# Antibody changes against a VRR-NUC domain-containing protein

The target is a VRR-NUC domain-containing protein from Nevevirus.

Target sequence: MNEAKFQNTVLKPRIKDTFPGCIVMKNDPNIIQGIPDLTVLYQDKYALLEVKKSRTAPHQPNQDYYIEEVQNMGGYARFVYPENIEEVLADMNLWFNK

Starting antibody Fv, numbered sequentially along each chain: VH: EVQLLESGGGLVQPGGSLRLSCAASGFIFHEYQMAWVRQAPGKGLEWVSRIGLSPKKIHYADSVKGRFTISRDNSKNTLYLQMNSLRAEDTAVYYCAGRDIQSGRVTSNARDRKFEHWGQGTLVTVSS VL: DIQMTQSPSSLSASVGDRVTITCRASQSISDYLAWYQQKPGKAPKLLIYKASTLQTGVPSRFSGSGSGTEFSLTISGLQPDDFATYYCQQGNSDLITFGQGTKVEIK

Backbone model:
Amino acid sequence: MNEAKFQNTVLKPRIKDTFPGCIVMKNDPNIIQGIPDLTVLYQDKYALLEVKKSRTAPHQPNQDYYIEEVQNMGGYARFVYPENIEEVLADMNLWFNK
Amino acid sequence: EVQLLESGGGLVQPGGSLRLSCAASGFIFHEYQMAWVRQAPGKGLEWVSRIGLSPKKIHYADSVKGRFTISRDNSKNTLYLQMNSLRAEDTAVYYCAGRDIQSGRVTSNARDRKFEHWGQGTLVTVSS
Amino acid sequence: DIQMTQSPSSLSASVGDRVTITCRASQSISDYLAWYQQKPGKAPKLLIYKASTLQTGVPSRFSGSGSGTEFSLTISGLQPDDFATYYCQQGNSDLITFGQGTKVEIK
């Protein structure tokens, strides 16, 4: 399954099902190169997700930078792929209810 | 299984140079923040340097700044420490250590600079 | 740099004892403190991170507490496997520092 298909047919529907009423924004890489693909707004918090087609898919240098920077700010940011989606969703649930 | 294997230690004269390597396996290396930590014989742990996922995230202890260079090659799953202008006080076991940024659970994030995995160390002896 | 001071430097205790090791930071580190166990000739092993969270696979007899500048590691019901040197480590700063270590010996 390619990255776009995973994002649109699996990940986004699961996010919306798991967090009813959340807002999922697709971030524009043409404005900020390497920005994580998705911002999820839910309750009084946010989560940034960089979507990969697999656990071993290569990272772009700017993607690594933004994931680290958002975490340094105390925010939630992770790489997500088919192999960890269940773990990421459970972890995001803990984050949003923190 | 996560493994970190250091190599390149040995005996070197003061003023000399040595390059340490840390071969990583059993995990996604490019998702790990990496560090070097040393321990002089009979002494405690001393952090030497760390490198984030991004090459802009490099930091050194004052005791080694300007003499040591940390680097990583994600295509080879290898962390490096180039040690120049070595001194007797650099004599230590050098450990490779790593932190999985994906273990950023609710109770942990990149500001929680813990070391989850360690190699077995390589001995560097600096003496005349 | 943030200086980390452990006490005591060493202690002797019997199997089954409750021991407490303290760690003081020279400035606030919030709760970004980790504890490590190191046995002779071995690499350190992470026990506790974020002051009080047990690392996966660490026995529940280990516990941590504290925030700001004062922290403690407690071993409830000391076992023979717990002979080691223990280190605290602050991770609040990009410049990481360790305490000087506390050696735990069995009587």

All structures and outcomes here are computed predictions, and none has been tested experimentally.

## Step 1

Would heavy-chain V106→A, in CDR-H3, hurt binding?

No, it is predicted to help. Alanine keeps valine's contacts with target D91, L94 and W95, and adds packing on D91 and a backbone hydrogen bond to K98. The smaller side chain may let the loop settle closer. This becomes the current lead.

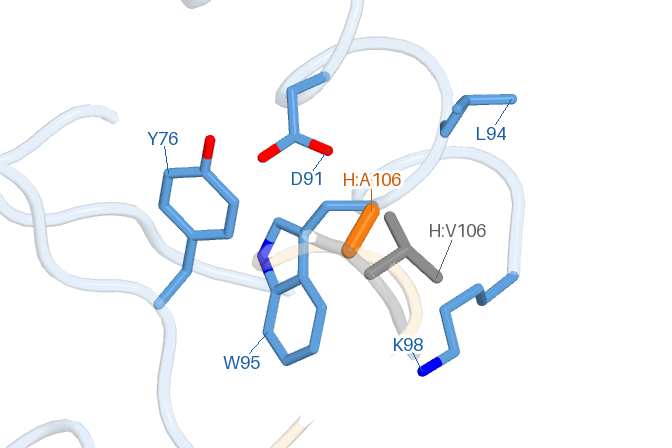
Heavy-chain V106→A beside target D91, L94, W95 and K98, with the old side chain gray, the new one orange and target residues blue. Only one of the repeated predictions is pictured each time, with dashes for its possible hydrogen bonds; a bond that most other predictions lack is treated as absent in the text.

## Step 2

Which way does heavy-chain H30→Q + K57→H move binding?

Upward, in the model. In CDR-H1, glutamine trades a hydrogen bond to target H59 for one to the A57 backbone. In CDR-H2, histidine replaces a salt bridge to target E69 with hydrogen bonds to E68 and E69, and adds packing on Y65. Either could be responsible, and both carry forward.

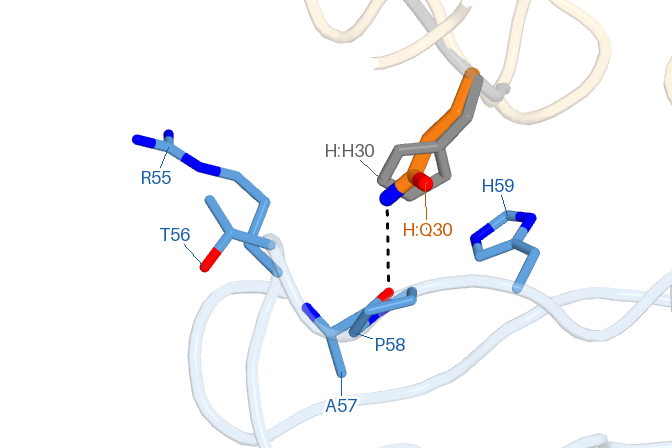
Heavy-chain H30→Q beside target T56, A57 and H59.

## Step 3

Is heavy-chain Q30→H + A106→V worth keeping?

No, predicted binding declines. These reversions lose the hydrogen bonds to target A57 and K98, along with packing on W95. The current lead stands.

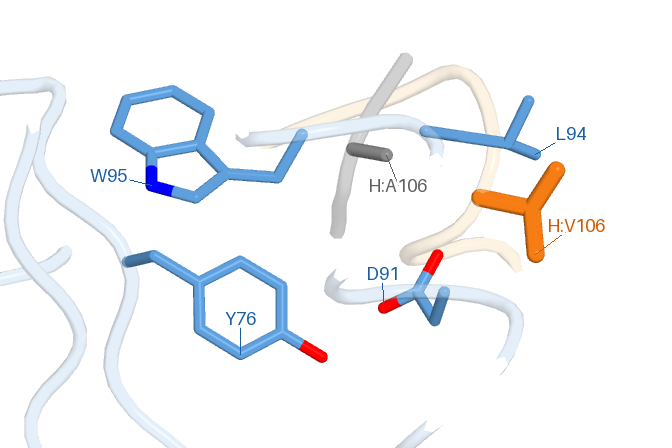
Heavy-chain A106→V beside target D91, L94 and W95.

## Step 4

Would heavy-chain E31→F + N109→Q weaken binding?

Yes, it is predicted to. In CDR-H1, phenylalanine reaches target F79 but cannot make glutamate's hydrogen bond to Y81. In CDR-H3, glutamine packs on target Y76, where asparagine only grazed Q71 and G74. Heavy-chain I101 and Q102 lose contacts, which may outweigh the new packing. Neither change stays.

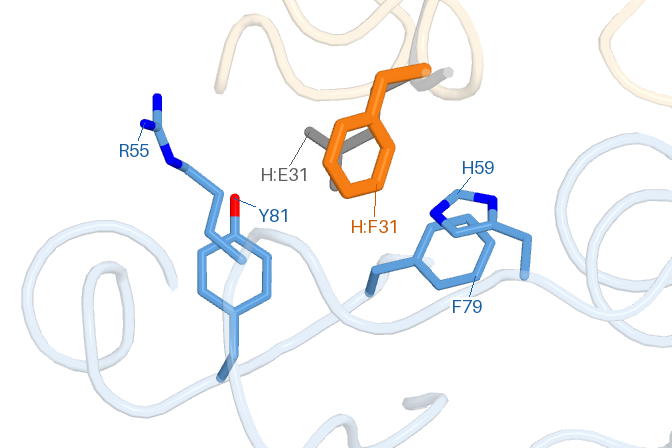
Heavy-chain E31→F beside target H59, F79 and Y81.

## Step 5

In which direction does heavy-chain E31→G + R105→K shift binding?

Neither: the prediction is about the same. Glycine gives up target H59 and Y81. In CDR-H3, lysine swaps arginine's contacts with target Q71, Y76, R78 and D91 for a salt bridge to E87. The pose shifts, and heavy-chain Q30 and Q102 form new hydrogen bonds that may compensate. The current lead stands.

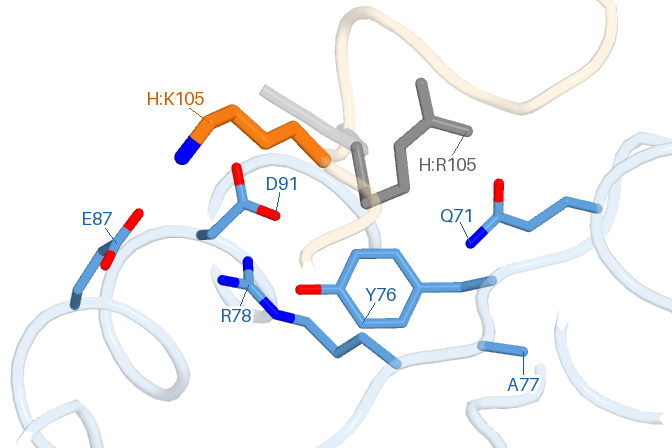
Heavy-chain R105→K beside target Y76, R78, E87 and D91.

## Step 6

Does heavy-chain A110→G, in CDR-H3, merit adoption?

Yes, predicted binding improves. Alanine packed on target Q71 and N72, whereas glycine bonds backbone to backbone with Q71, and heavy-chain R105 also gains a hydrogen bond there. Glycine's flexibility plausibly eases the approach to this helix. The change carries forward.

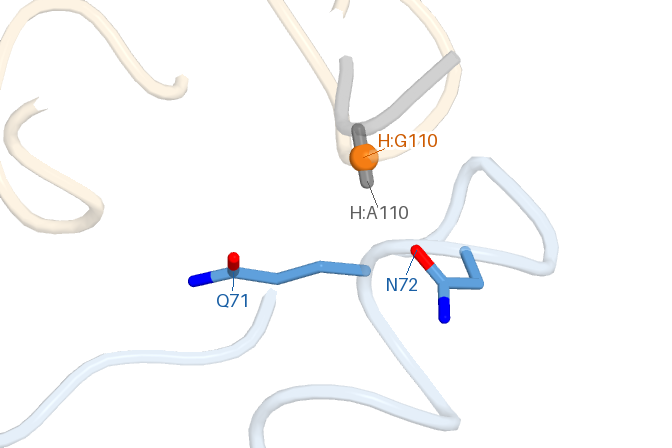
Heavy-chain A110→G beside target Q71 and N72.

## Step 7

Would heavy-chain I101→V + R105→I + T107→Q + N109→G, all in CDR-H3, harm binding?

No, the model expects a gain. Valine retains the contacts with target Q71 and F79. Isoleucine still packs on target Y76 and R78, dropping the bonds to Q71 and D91 but also removing a positive charge beside R78. Position 107, previously without steady contact, gains a backbone hydrogen bond to target K98, while glycine only brushes the area around G74. No change can be credited alone, and all four join the current lead.

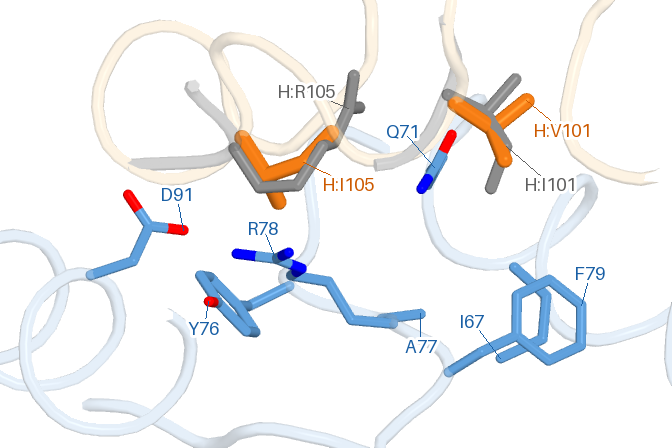
Heavy-chain R105→I + I101→V beside target Q71, Y76, R78 and F79.

## Step 8

Which way does binding go with heavy-chain E31→K + R99→A?

Sharply downward, by prediction. Glutamate touched target H59 and Y81, while the CDR-H3 arginine scarcely met Q71. The variant has no reliable pose, so contacts cannot explain the drop, though a positive charge near target R55 may be unwelcome. Both are discarded.

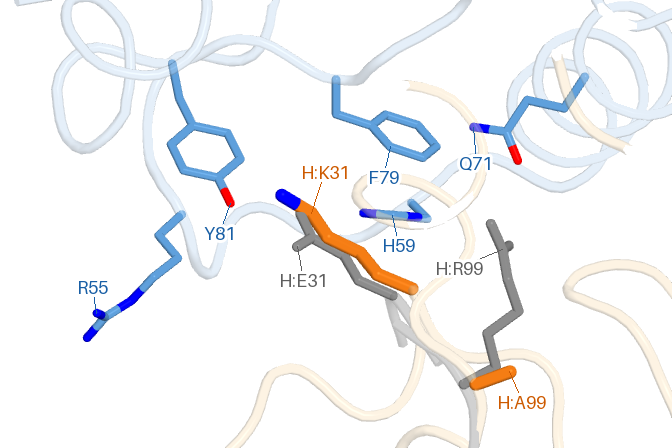
Heavy-chain E31→K + R99→A laid onto the earlier pose, near target R55, H59, Q71 and Y81.

## Step 9

Should heavy-chain E31→R + Q102→P be kept?

No, predicted binding falls steeply, and the model cannot place the antibody with confidence. Position 31 again turns positive. In CDR-H3, proline cannot reproduce glutamine's hydrogen bonds to target R78 and the F79 backbone, and may distort the loop. Either change could be responsible.

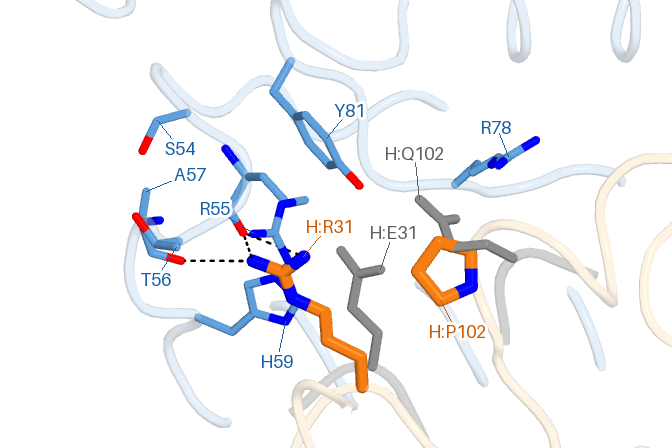
Heavy-chain E31→R + Q102→P with target R55, H59, R78 and Y81.

## Step 10

Would heavy-chain L53→N + S54→H + R99→Y + R111→D hurt binding?

Yes, the predicted loss is large. In CDR-H2, asparagine loses leucine's packing on target E68 and F79, and histidine loses serine's contacts with D64 and E68. In CDR-H3, tyrosine finds no steady partner, and aspartate packs on target Q71 instead of N72 and G74. The weakened CDR-H2 fit is one plausible cause. None is retained.

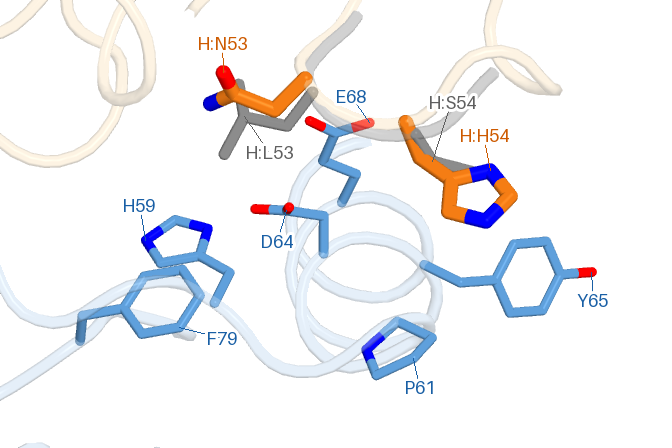
Heavy-chain L53→N + S54→H beside target D64, Y65, E68 and F79.

## Step 11

What direction does binding take with heavy-chain G109→R + R111→S?

Downward, as modelled. Arginine at 109, like glycine, only skims the target. Serine keeps the backbone bond to target Q71 but loses packing on N72 and G74, and heavy-chain Q107 loses its bond to target K98. The current lead stands.

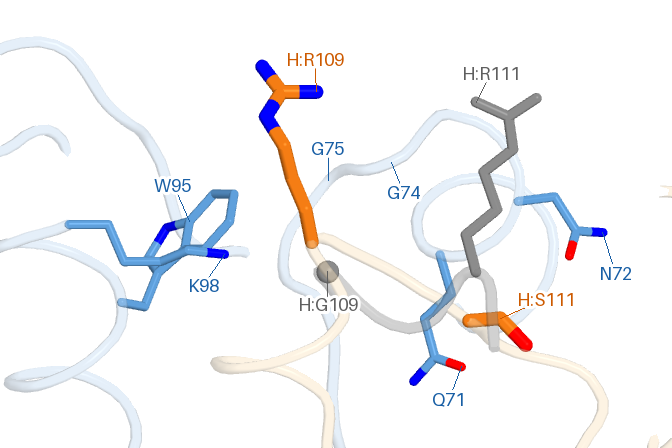
Heavy-chain G109→R + R111→S beside target Q71, N72, G74 and K98.

## Step 12

Is heavy-chain I28→L + G109→S worth adopting?

Yes, binding is expected to improve. In CDR-H1, leucine packs on target R55 as isoleucine did. Serine turns glancing contacts into hydrogen bonds with the backbone of target G74 and G75, which a small polar side chain can approach closely. That suggests serine contributes, though it is not tested alone. Both enter the current lead.

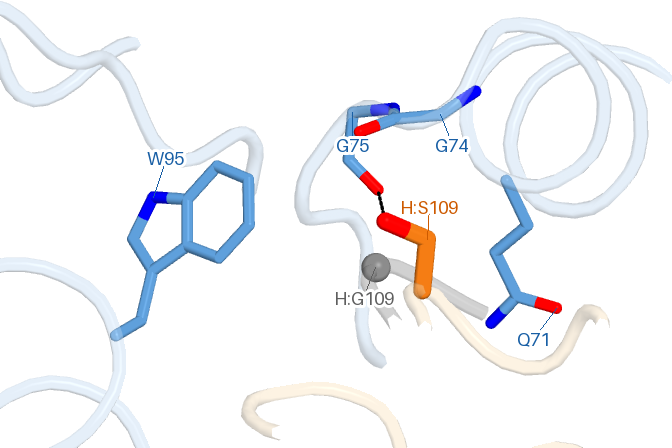
Heavy-chain G109→S beside target G74 and G75.

## Step 13

Would heavy-chain S54→R + Q102→Y impair binding?

Yes, severely, according to the model. Serine sat against target D64, Y65 and E68, and glutamine bonded to R78 and F79. The bulkier replacements may not fit, but without a trustworthy pose this remains a guess. Both are dropped.

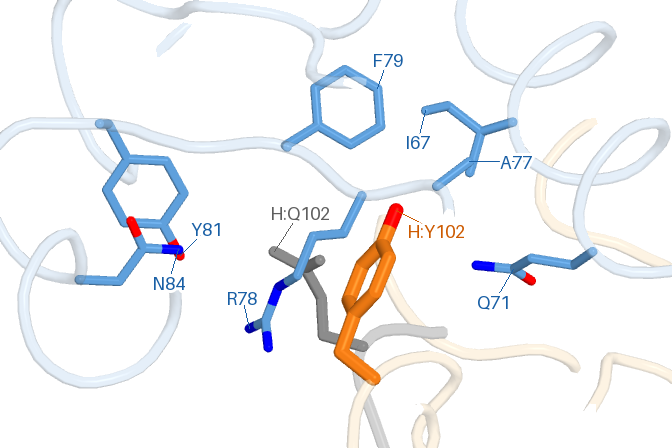
Heavy-chain Q102→Y with target R78, F79 and Y81.

## Step 14

Does heavy-chain H57→I + R111→S move binding up or down?

Down, in the prediction. Isoleucine packs on target Y65 and E68 but cannot make histidine's hydrogen bonds to E68 and E69. Serine loses packing on target Q71, and heavy-chain Q107 and S109 lose their hydrogen bonds too. Neither change stays.

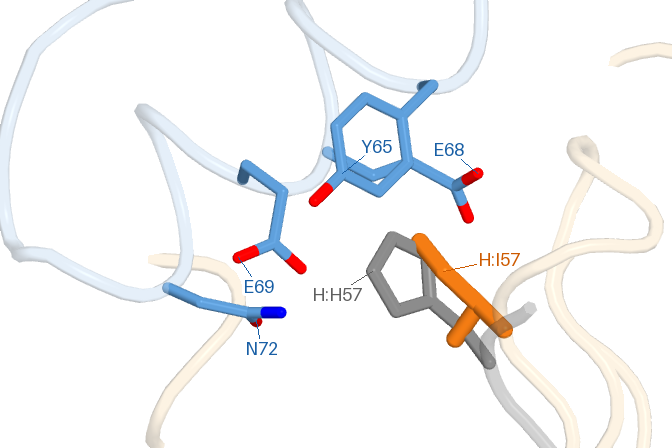
Heavy-chain H57→I beside target Y65, E68 and E69.

## Step 15

Would heavy-chain L53→Y be worth keeping?

No, predicted binding drops greatly. Tyrosine keeps leucine's contacts and adds packing on target I67 and hydrogen bonds to Q71 and the E68 backbone. However, heavy-chain V101 loses its hold on target Q71 and F79, suggesting that the ring gains contacts by crowding CDR-H3.

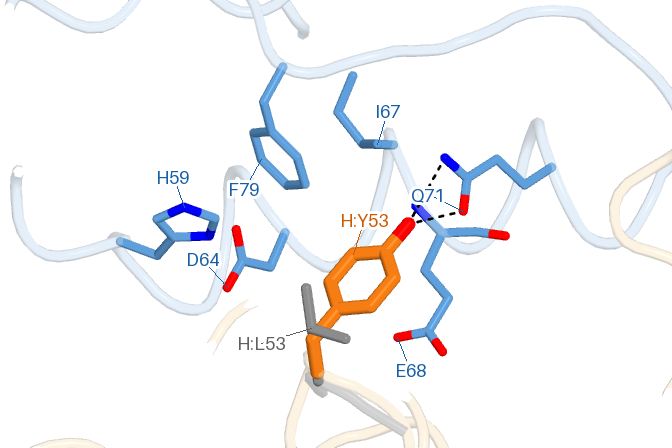
Heavy-chain L53→Y beside target I67, E68, Q71 and F79.

## Step 16

Would heavy-chain Q102→L hurt binding?

Yes, the model predicts a major loss. Leucine packs on target F79 and bonds to R78 through its backbone, but glutamine's side-chain hydrogen bonds vanish. Heavy-chain E31 also loses contacts with target H59 and Y81. The amide appears to anchor this region, so glutamine stays.

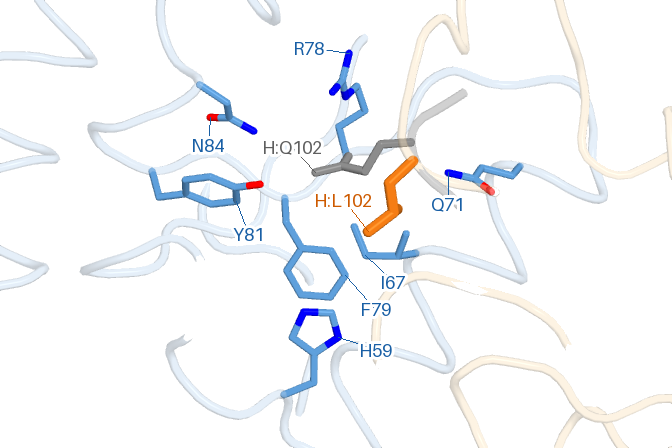
Heavy-chain Q102→L beside target R78, F79 and Y81.

## Step 17

Which way does heavy-chain R111→N shift binding?

Predicted binding deteriorates. Asparagine gains a hydrogen bond to the target N72 backbone but loses packing on Q71, while heavy-chain Q107 and S109 lose bonds to target K98 and G75. Arginine's long side chain may help position the loop, and it stays.

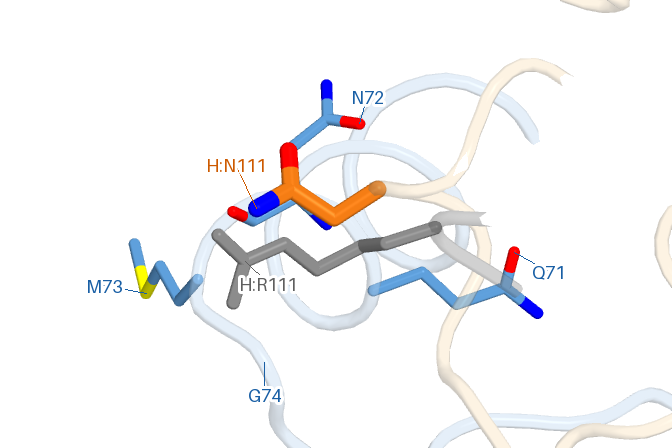
Heavy-chain R111→N beside target Q71 and N72.

## Step 18

Should heavy-chain L28→Y + V101→T be adopted?

No, computed binding declines. Tyrosine packs on target T56 as well as R55, but the more polar threonine loses valine's packing on F79. Heavy-chain E31 gains a salt bridge to target R55 while losing contacts with H59 and Y81, an apparently poor trade. The current lead stands.

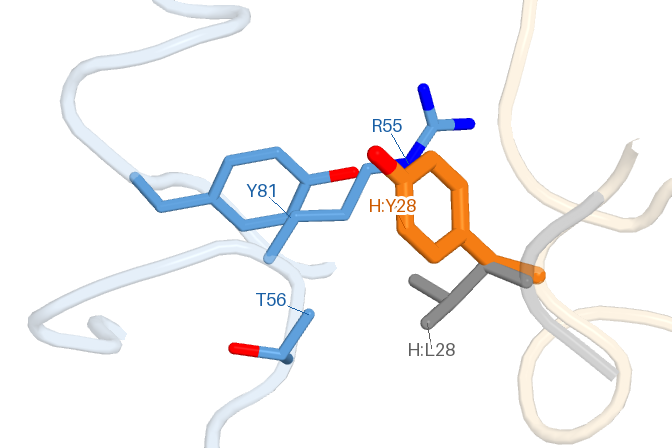
Heavy-chain L28→Y beside target R55, T56 and Y81.

## The overall best design

The design from step 12 ranks best, with a confidently modelled interface and predicted binding far better than at the start. It carries heavy-chain I28→L + H30→Q + K57→H + I101→V + R105→I + V106→A + T107→Q + N109→S + A110→G, with the light-chain sequence unchanged.

Final sequences: VH: EVQLLESGGGLVQPGGSLRLSCAASGFLFQEYQMAWVRQAPGKGLEWVSRIGLSPKHIHYADSVKGRFTISRDNSKNTLYLQMNSLRAEDTAVYYCAGRDVQSGIAQSSGRDRKFEHWGQGTLVTVSS VL: DIQMTQSPSSLSASVGDRVTITCRASQSISDYLAWYQQKPGKAPKLLIYKASTLQTGVPSRFSGSGSGTEFSLTISGLQPDDFATYYCQQGNSDLITFGQGTKVEIK

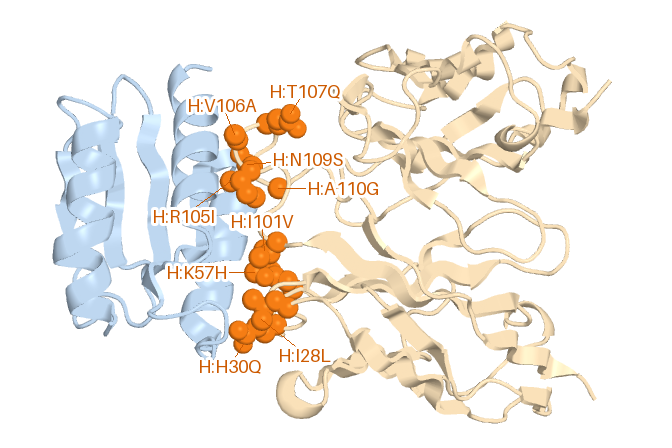
The final complex, with the target pale blue, the antibody pale orange and changed side chains as orange spheres.

## What this target wants

The predictions favor an interface carried by the heavy-chain loops, though preferences drawn from combined changes are tentative.

Along the target helix from D64 to N72, they favor mid-sized, nonpolar heavy-chain L53, small S54, hydrogen-bonding H57 and long R111. The target's Y76–F79 strand suits the amide of heavy-chain Q102, flanked by nonpolar V101 and I105. Small residues suit the rest of that loop: heavy-chain A106 against target L94 and W95, S109 against the target G74–G75 backbone, and flexible G110. Near target A57, H59 and Y81, polar heavy-chain Q30 and E31 work well, although glycine at 31 is tolerated in one pairing.

The predictions argue against tyrosine at heavy-chain 53, replacing Q102, shortening R111 and, less certainly, a positive charge at 31. Extra contacts at one position are a poor bargain when neighboring residues lose theirs.